Designing a minibinder against a nucleotidyltransferase domain

An arginine stands out on one loop of this target, bringing a positive charge to a site otherwise rich in hydrophobic side chains. The target is a nucleotidyltransferase domain protein from Eubacteriales, and the binder has 92 residues. All structures and binding outcomes here are computed rather than measured.

Target sequence: MKRLDLFGSFATGTSTPTSDIDFVVYGCNNLIKLETDLEQIETLRKIDIFDYDSIHNEFLREDIHKYGKQIY

Starting binder: SNPLIAIYKVILEADMKDYKLLKALVEKNKNSKSKKIQKVVGKSIIARKAFDDLMNKIKKKGLSFDNPEVLKALIKAGSKNSKLLVEIEALN

This is the structural model for those sequences.
């Protein structure tokens, strides 16, 4: 993959103990492998991985652009 | 530079934030007359000590926080603190 961003409540600092952790990937050739590797992690939190090229919702794209933080 | 490692570090940071909140909330409820709360207080002491012992072992051995096995072990230990935080918040 070329880029990975954190977005949502963890990027804006508004997360709670029950908040999902939202990531978006850019140019990922094997999202299934990434998701499979993440299933092995023992965490209570739901980890959401979005493929940017598959996102068509304009409000979600705007949120990623406005508040997203690149971590990779 | 591994994207999986970057994700693990975010998860671990979340767990460590929960550890701090749990510690503060447990101290606030240390003398609670609720048996359910006292059970969580006791479990919190054990779980937080286990996390601290693992962290100290990693530092003593000079292991890297860029090592995915180190991060996975810390997340496993830290998730117990996050579970207890959710539990005590629900009782409060």

The binder uses its first and third helices, and its Asp18 forms a salt bridge with that arginine, the target's Arg45. Each design is compared with the baseline, the best binder so far. Mutations are always in the binder.

We begin with p.Pro3Ile, early in helix 1, where the proline rests against the target's Met1 and Tyr72. Versus the baseline, it is predicted to bind about equally well, and is not kept. Isoleucine retains Tyr72 and trades Met1 for target Lys2, Leu4 and Leu34. Nearby contacts are lost too, so gains and losses may cancel.

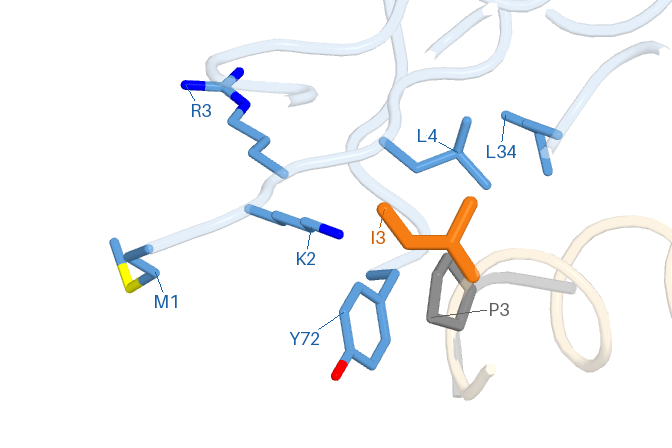
The p.Pro3Ile site near Met1, Leu4, Leu34 and Tyr72, with the old side chain gray, the new one orange and target residues blue. Each close-up shows one of several predicted models, with close polar atoms joined by dashes; some don't hold up in repeat predictions, and the text doesn't count them.

In helix 3, p.Glu89Trp replaces a glutamate that only grazes the target's Pro17. This variant's predicted engagement intensifies, and it becomes the baseline. Tryptophan lies against Pro17, probably because a broad aromatic face suits a proline ring better than a carboxylate does.

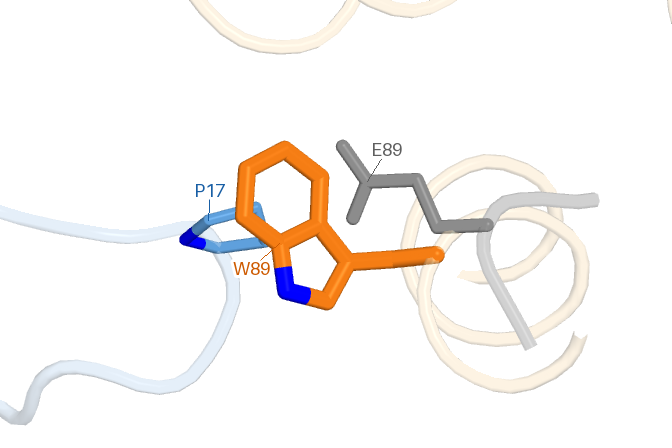
The p.Glu89Trp site beside target Pro17.

Also in helix 3, the binder's Lys72 leans on the target's Ile41. Introduce p.Lys72Ile and the prediction is no real shift in binding, so lysine stays. Isoleucine makes the same contact, suggesting that lysine's hydrocarbon stem already does the job.

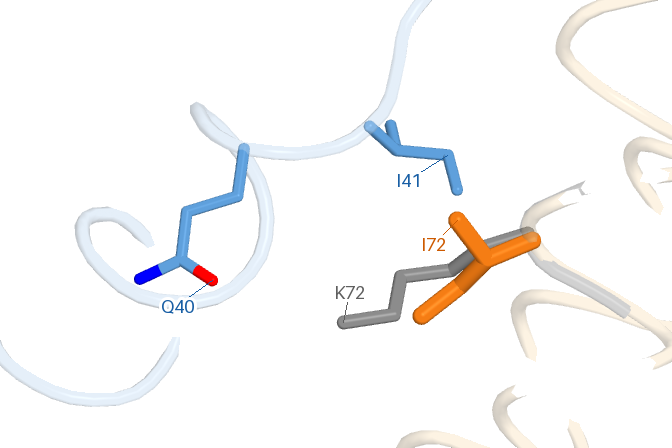
The p.Lys72Ile site with target Gln40 and Ile41.

The mutation p.Ile11Asn changes a residue in the middle of helix 1 that meets the target's Ile47. It is predicted to bind far worse than the baseline and is dropped. Asparagine leaves Ile47, touches target Ile21 and hydrogen-bonds to Thr43. That bond likely cannot repay the cost of placing a polar amide among hydrophobic side chains.

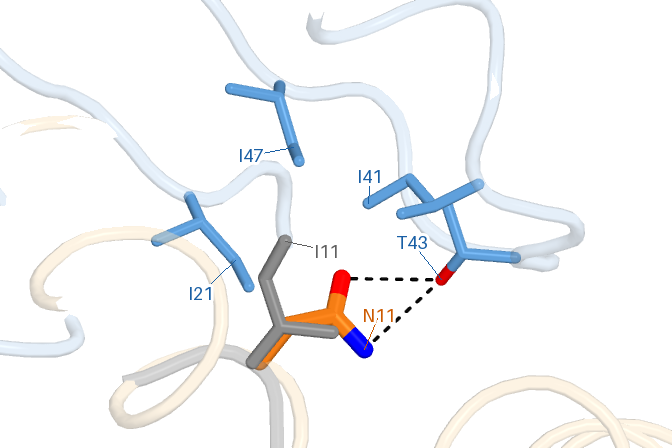
The p.Ile11Asn site among target Ile21, Ile41, Thr43 and Ile47.

Next comes p.Leu21Phe/p.Lys76Arg/p.Lys83Arg. Leu21 and Lys83 brush the target's Pro17 and Leu44 respectively, while Lys76 forms a salt bridge with its Glu42. Modelled engagement remains steady, and the baseline stands. Phe21 sits more fully against Pro17, Arg76 preserves the bridge and Arg83 stays marginal, so the chemistry changes little.

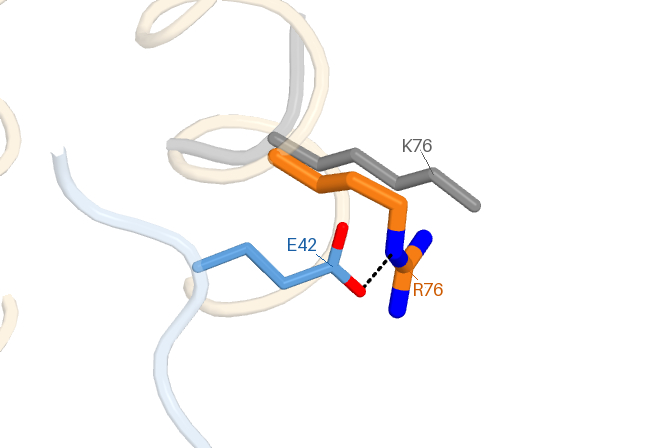
The p.Lys76Arg site opposite target Glu42.

The binder's Asp15, in helix 1, has no consistent target contact. Introduce p.Asp15Glu and the model gives an improvement in binding, making this the baseline. Glutamate hydrogen-bonds to the target's Thr43, presumably because its extra methylene brings the carboxylate within reach. The binder's Ile11 also gains contact with Thr43, and its Ser82 with Leu44.

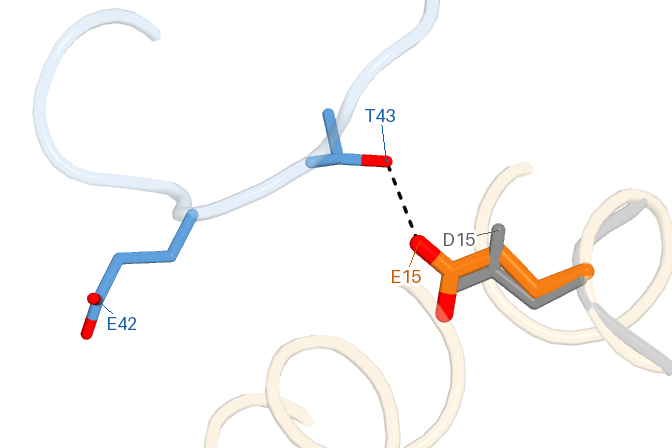
The p.Asp15Glu site near target Glu42 and Thr43.

With p.Pro3Glu we return to the proline beside the target's Met1 and Tyr72. Against the baseline, it is expected to bind worse, and proline stays. Glutamate keeps both partners, so its contacts do not explain the decline. A charge may suit this nonpolar patch less well than proline or isoleucine.

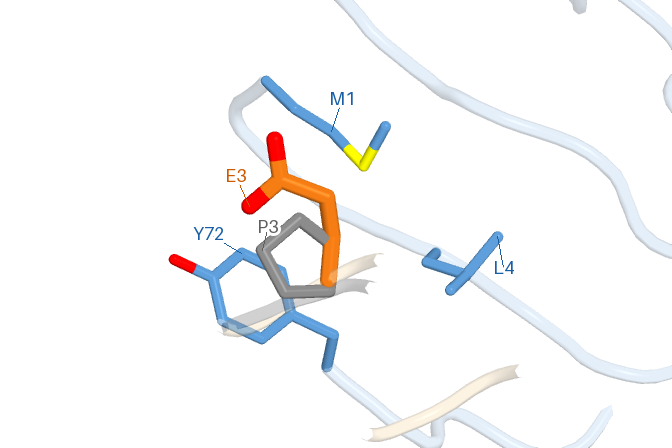
The p.Pro3Glu site with target Met1, Leu4 and Tyr72.

Now take p.Asn2Gly/p.Tyr8Ile/p.Ala14Ile, all in helix 1. Asn2 skims the target's Tyr72, Tyr8 contacts its Ile41, and Ala14 its Phe10. Predicted engagement strengthens, and all three mutations enter the baseline. Gly2 and Ile8 keep much the same contacts, whereas Ile14 reaches Ile21 and Arg45 as well as Phe10. Better filling of that space is a plausible reason, but no mutation is tested alone.

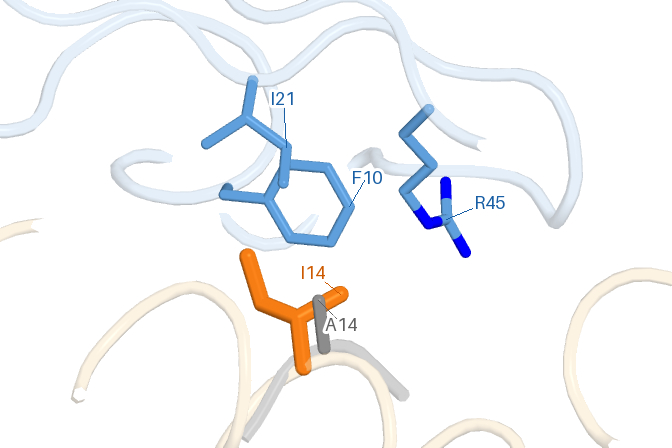
The p.Ala14Ile site with target Phe10, Ile21 and Arg45.

The binder's Val10 nestles among the target's Leu6, Phe23 and Ile71, all on strands. With p.Val10Ile, the computed result is essentially unchanged binding, and valine is retained. Isoleucine touches the same residues, so its extra carbon seems tolerated but unnecessary.

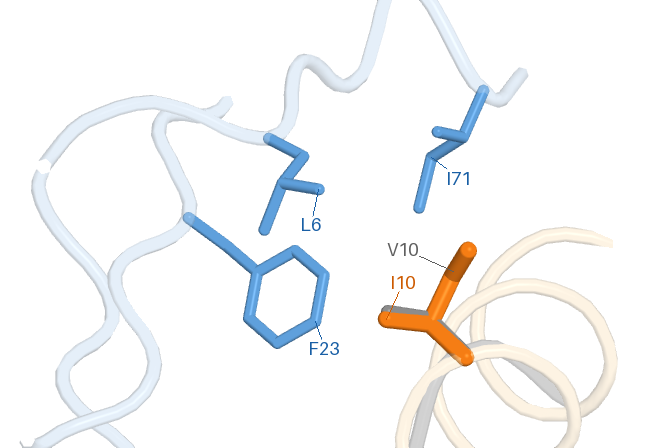
The p.Val10Ile site among target Leu6, Phe23 and Ile71.

One turn earlier, p.Ala6Leu enlarges a residue that lies against the target's Ile71. It is predicted to bind worse than the baseline and is set aside. Leucine meets target Tyr72 instead, while the binder's Pro3, Val10 and Ile11 lose Tyr72, Leu6 and Thr43 respectively. The added bulk probably nudges helix 1 out of place.

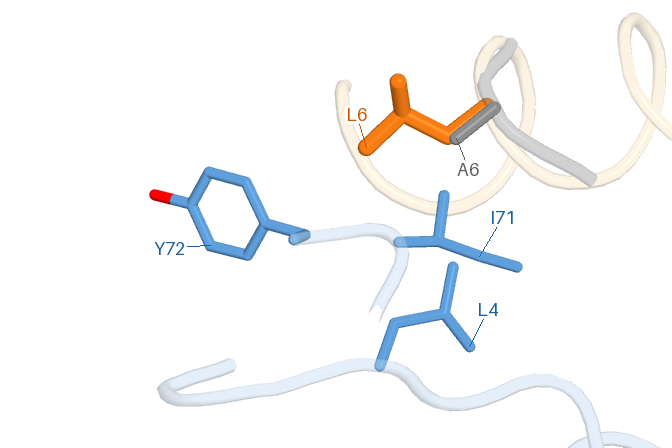
The p.Ala6Leu site near target Leu4, Ile71 and Tyr72.

In helix 3, p.Leu85Tyr alters another residue resting on the target's Pro17. Engagement is expected to hold steady, so leucine remains. Tyrosine keeps that contact, but the binder's Ile14, Val86 and Trp89 lose Arg45, Thr18 and Thr16 respectively. The ring appears to offer no net advantage.

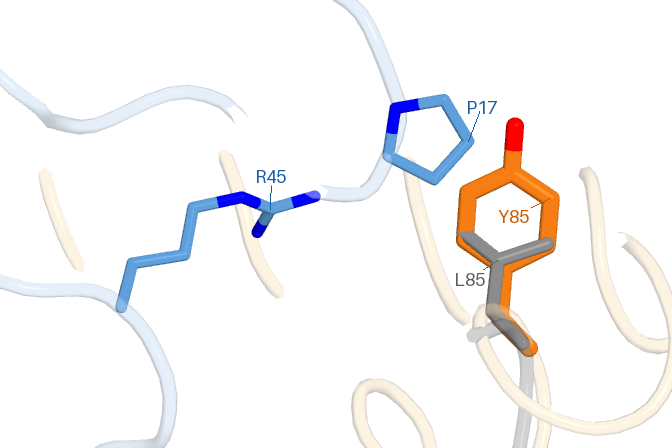
The p.Leu85Tyr site with target Pro17 and Arg45.

Consider p.Glu15Gln/p.Lys72Phe/p.Leu85Asp, whose original residues contact the target's Thr43, Ile41 and Pro17 respectively. Introduce these together and the model gives a large decline in binding, so none is kept. Gln15 loses the hydrogen bond, Phe72 still meets Ile41, and Asp85 lets go of Pro17. The losses at 15 and 85 are the likelier causes, though this design cannot separate them.

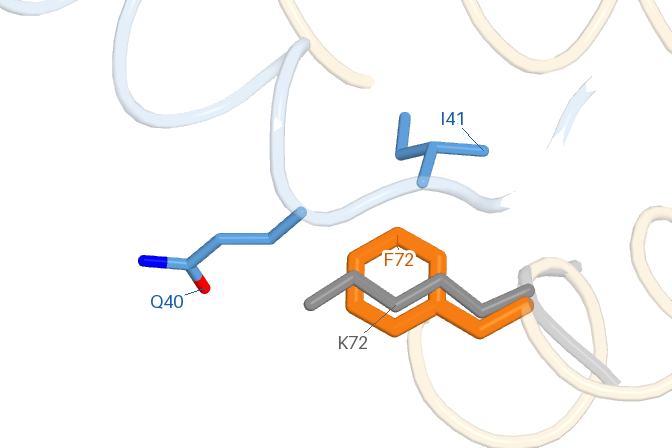
The p.Lys72Phe site with target Gln40 and Ile41.

The mutation p.Ser82Lys replaces a small helix 3 residue next to the target's Leu44. Relative to the baseline, predicted binding is worse, and serine stays. Lysine keeps Leu44 and hydrogen-bonds to the backbone of target Pro17, but also brings its positive charge up against Arg45. Repulsion, along with contacts lost elsewhere, likely outweighs the new bond.

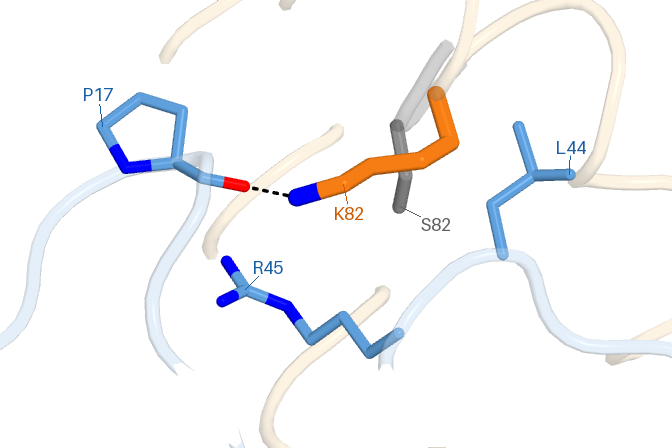
The p.Ser82Lys site among target Pro17, Leu44 and Arg45.

With p.Lys72Arg we revisit the lysine lying on the target's Ile41. Computed engagement stays level, and the baseline is unchanged. Arginine holds the same contact, as isoleucine and phenylalanine do, which suggests that some hydrocarbon surface is all this position needs.

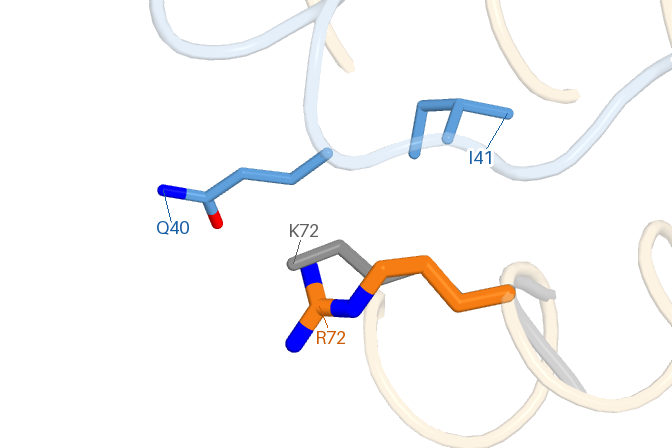
The p.Lys72Arg site with target Gln40 and Ile41.

The binder's Glu15 hydrogen-bonds to the target's Thr43. Introduce p.Glu15Leu and the prediction is a decline in binding, so glutamate is kept. Leucine finds no lasting partner, and the binder's Ile11, Ile75 and Ser79 all lose Thr43. Since aspartate and glutamine also miss the bond, both reach and charge may help hold this loop.

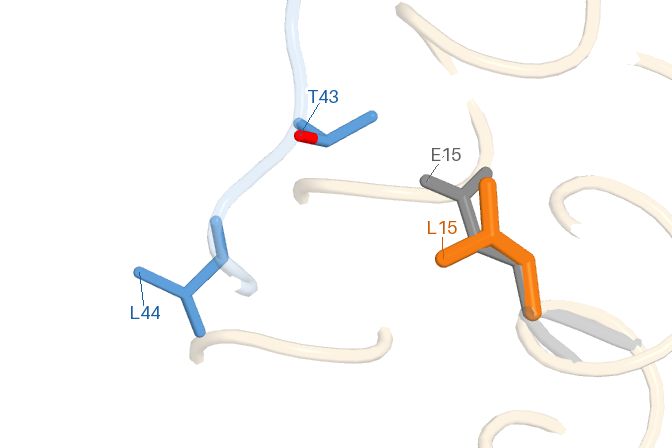
The p.Glu15Leu site near target Thr43 and Leu44.

In p.Ala6Leu/p.Ile8Gly/p.Asp18Asn, the original residues touch the target's Ile71, touch its Ile41 and form the salt bridge with its Arg45, respectively. Versus the baseline, this design is predicted to bind far worse, and it is discarded. Leu6 again shifts to Tyr72, Gly8 hardly reaches Ile41, and neutral Asn18 loses the bridge. Glycine may also loosen the helix. Leu6 alone costs less, so the other mutations probably add to the damage, in unknown shares.

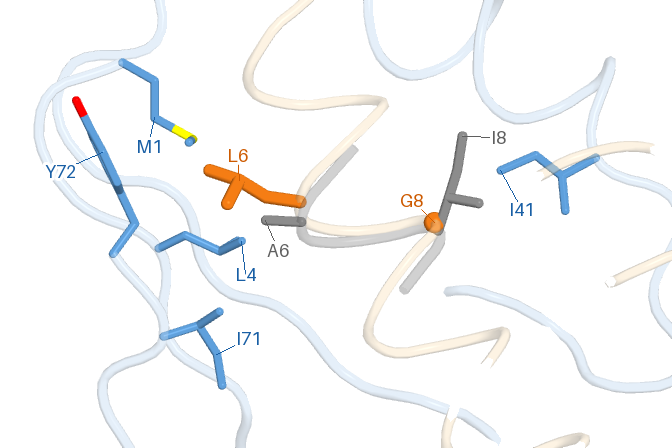
The p.Ala6Leu/p.Ile8Gly sites near target Ile41, Ile71 and Tyr72.

The best design overall carries p.Asn2Gly/p.Tyr8Ile/p.Ala14Ile/p.Asp15Glu/p.Glu89Trp. It is predicted to bind far better than the starting binder, and its interface is modelled with confidence.

Final binder: SGPLIAIIKVILEIEMKDYKLLKALVEKNKNSKSKKIQKVVGKSIIARKAFDDLMNKIKKKGLSFDNPEVLKALIKAGSKNSKLLVEIWALN

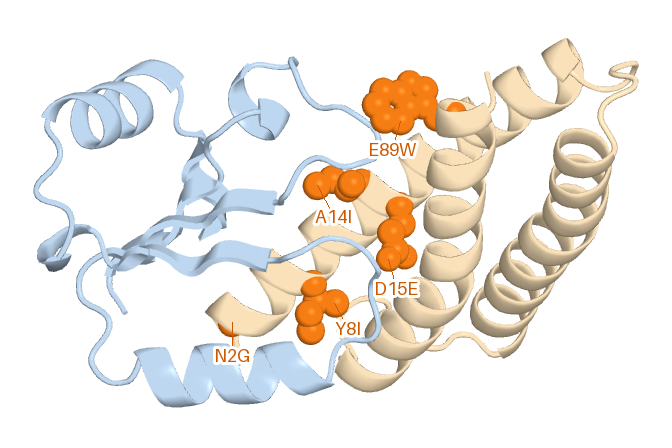
The whole final complex, with the target pale blue, the binder pale orange and side chains that differ from the start as orange spheres.

For this target, the predictions favor a hydrophobic face on helix 1. The binder's Leu4 and Ile7 cover the target's Leu34 and Leu38, valine or isoleucine at 10 meets Phe23, and Ile11 meets Ile47. Position 6 does better small, and position 3 nonpolar. Isoleucines at 8 and 14, facing Ile41 and Phe10, are supported only as part of a group.

Along the target's loops, the predictions favor glutamate at binder position 15 for Thr43 and tryptophan at 89 for Pro17, with leucine or tyrosine beside it at 85. The best design also keeps Asp18 opposite Arg45 and a positive residue at 76 opposite Glu42, though neither is tested alone. Binder position 72 is permissive. The changes to avoid are a polar residue at 11, bulk at 6, a negative charge at 3, loss of the hydrogen bond at 15, and a positive charge at 82, close to the target's Arg45.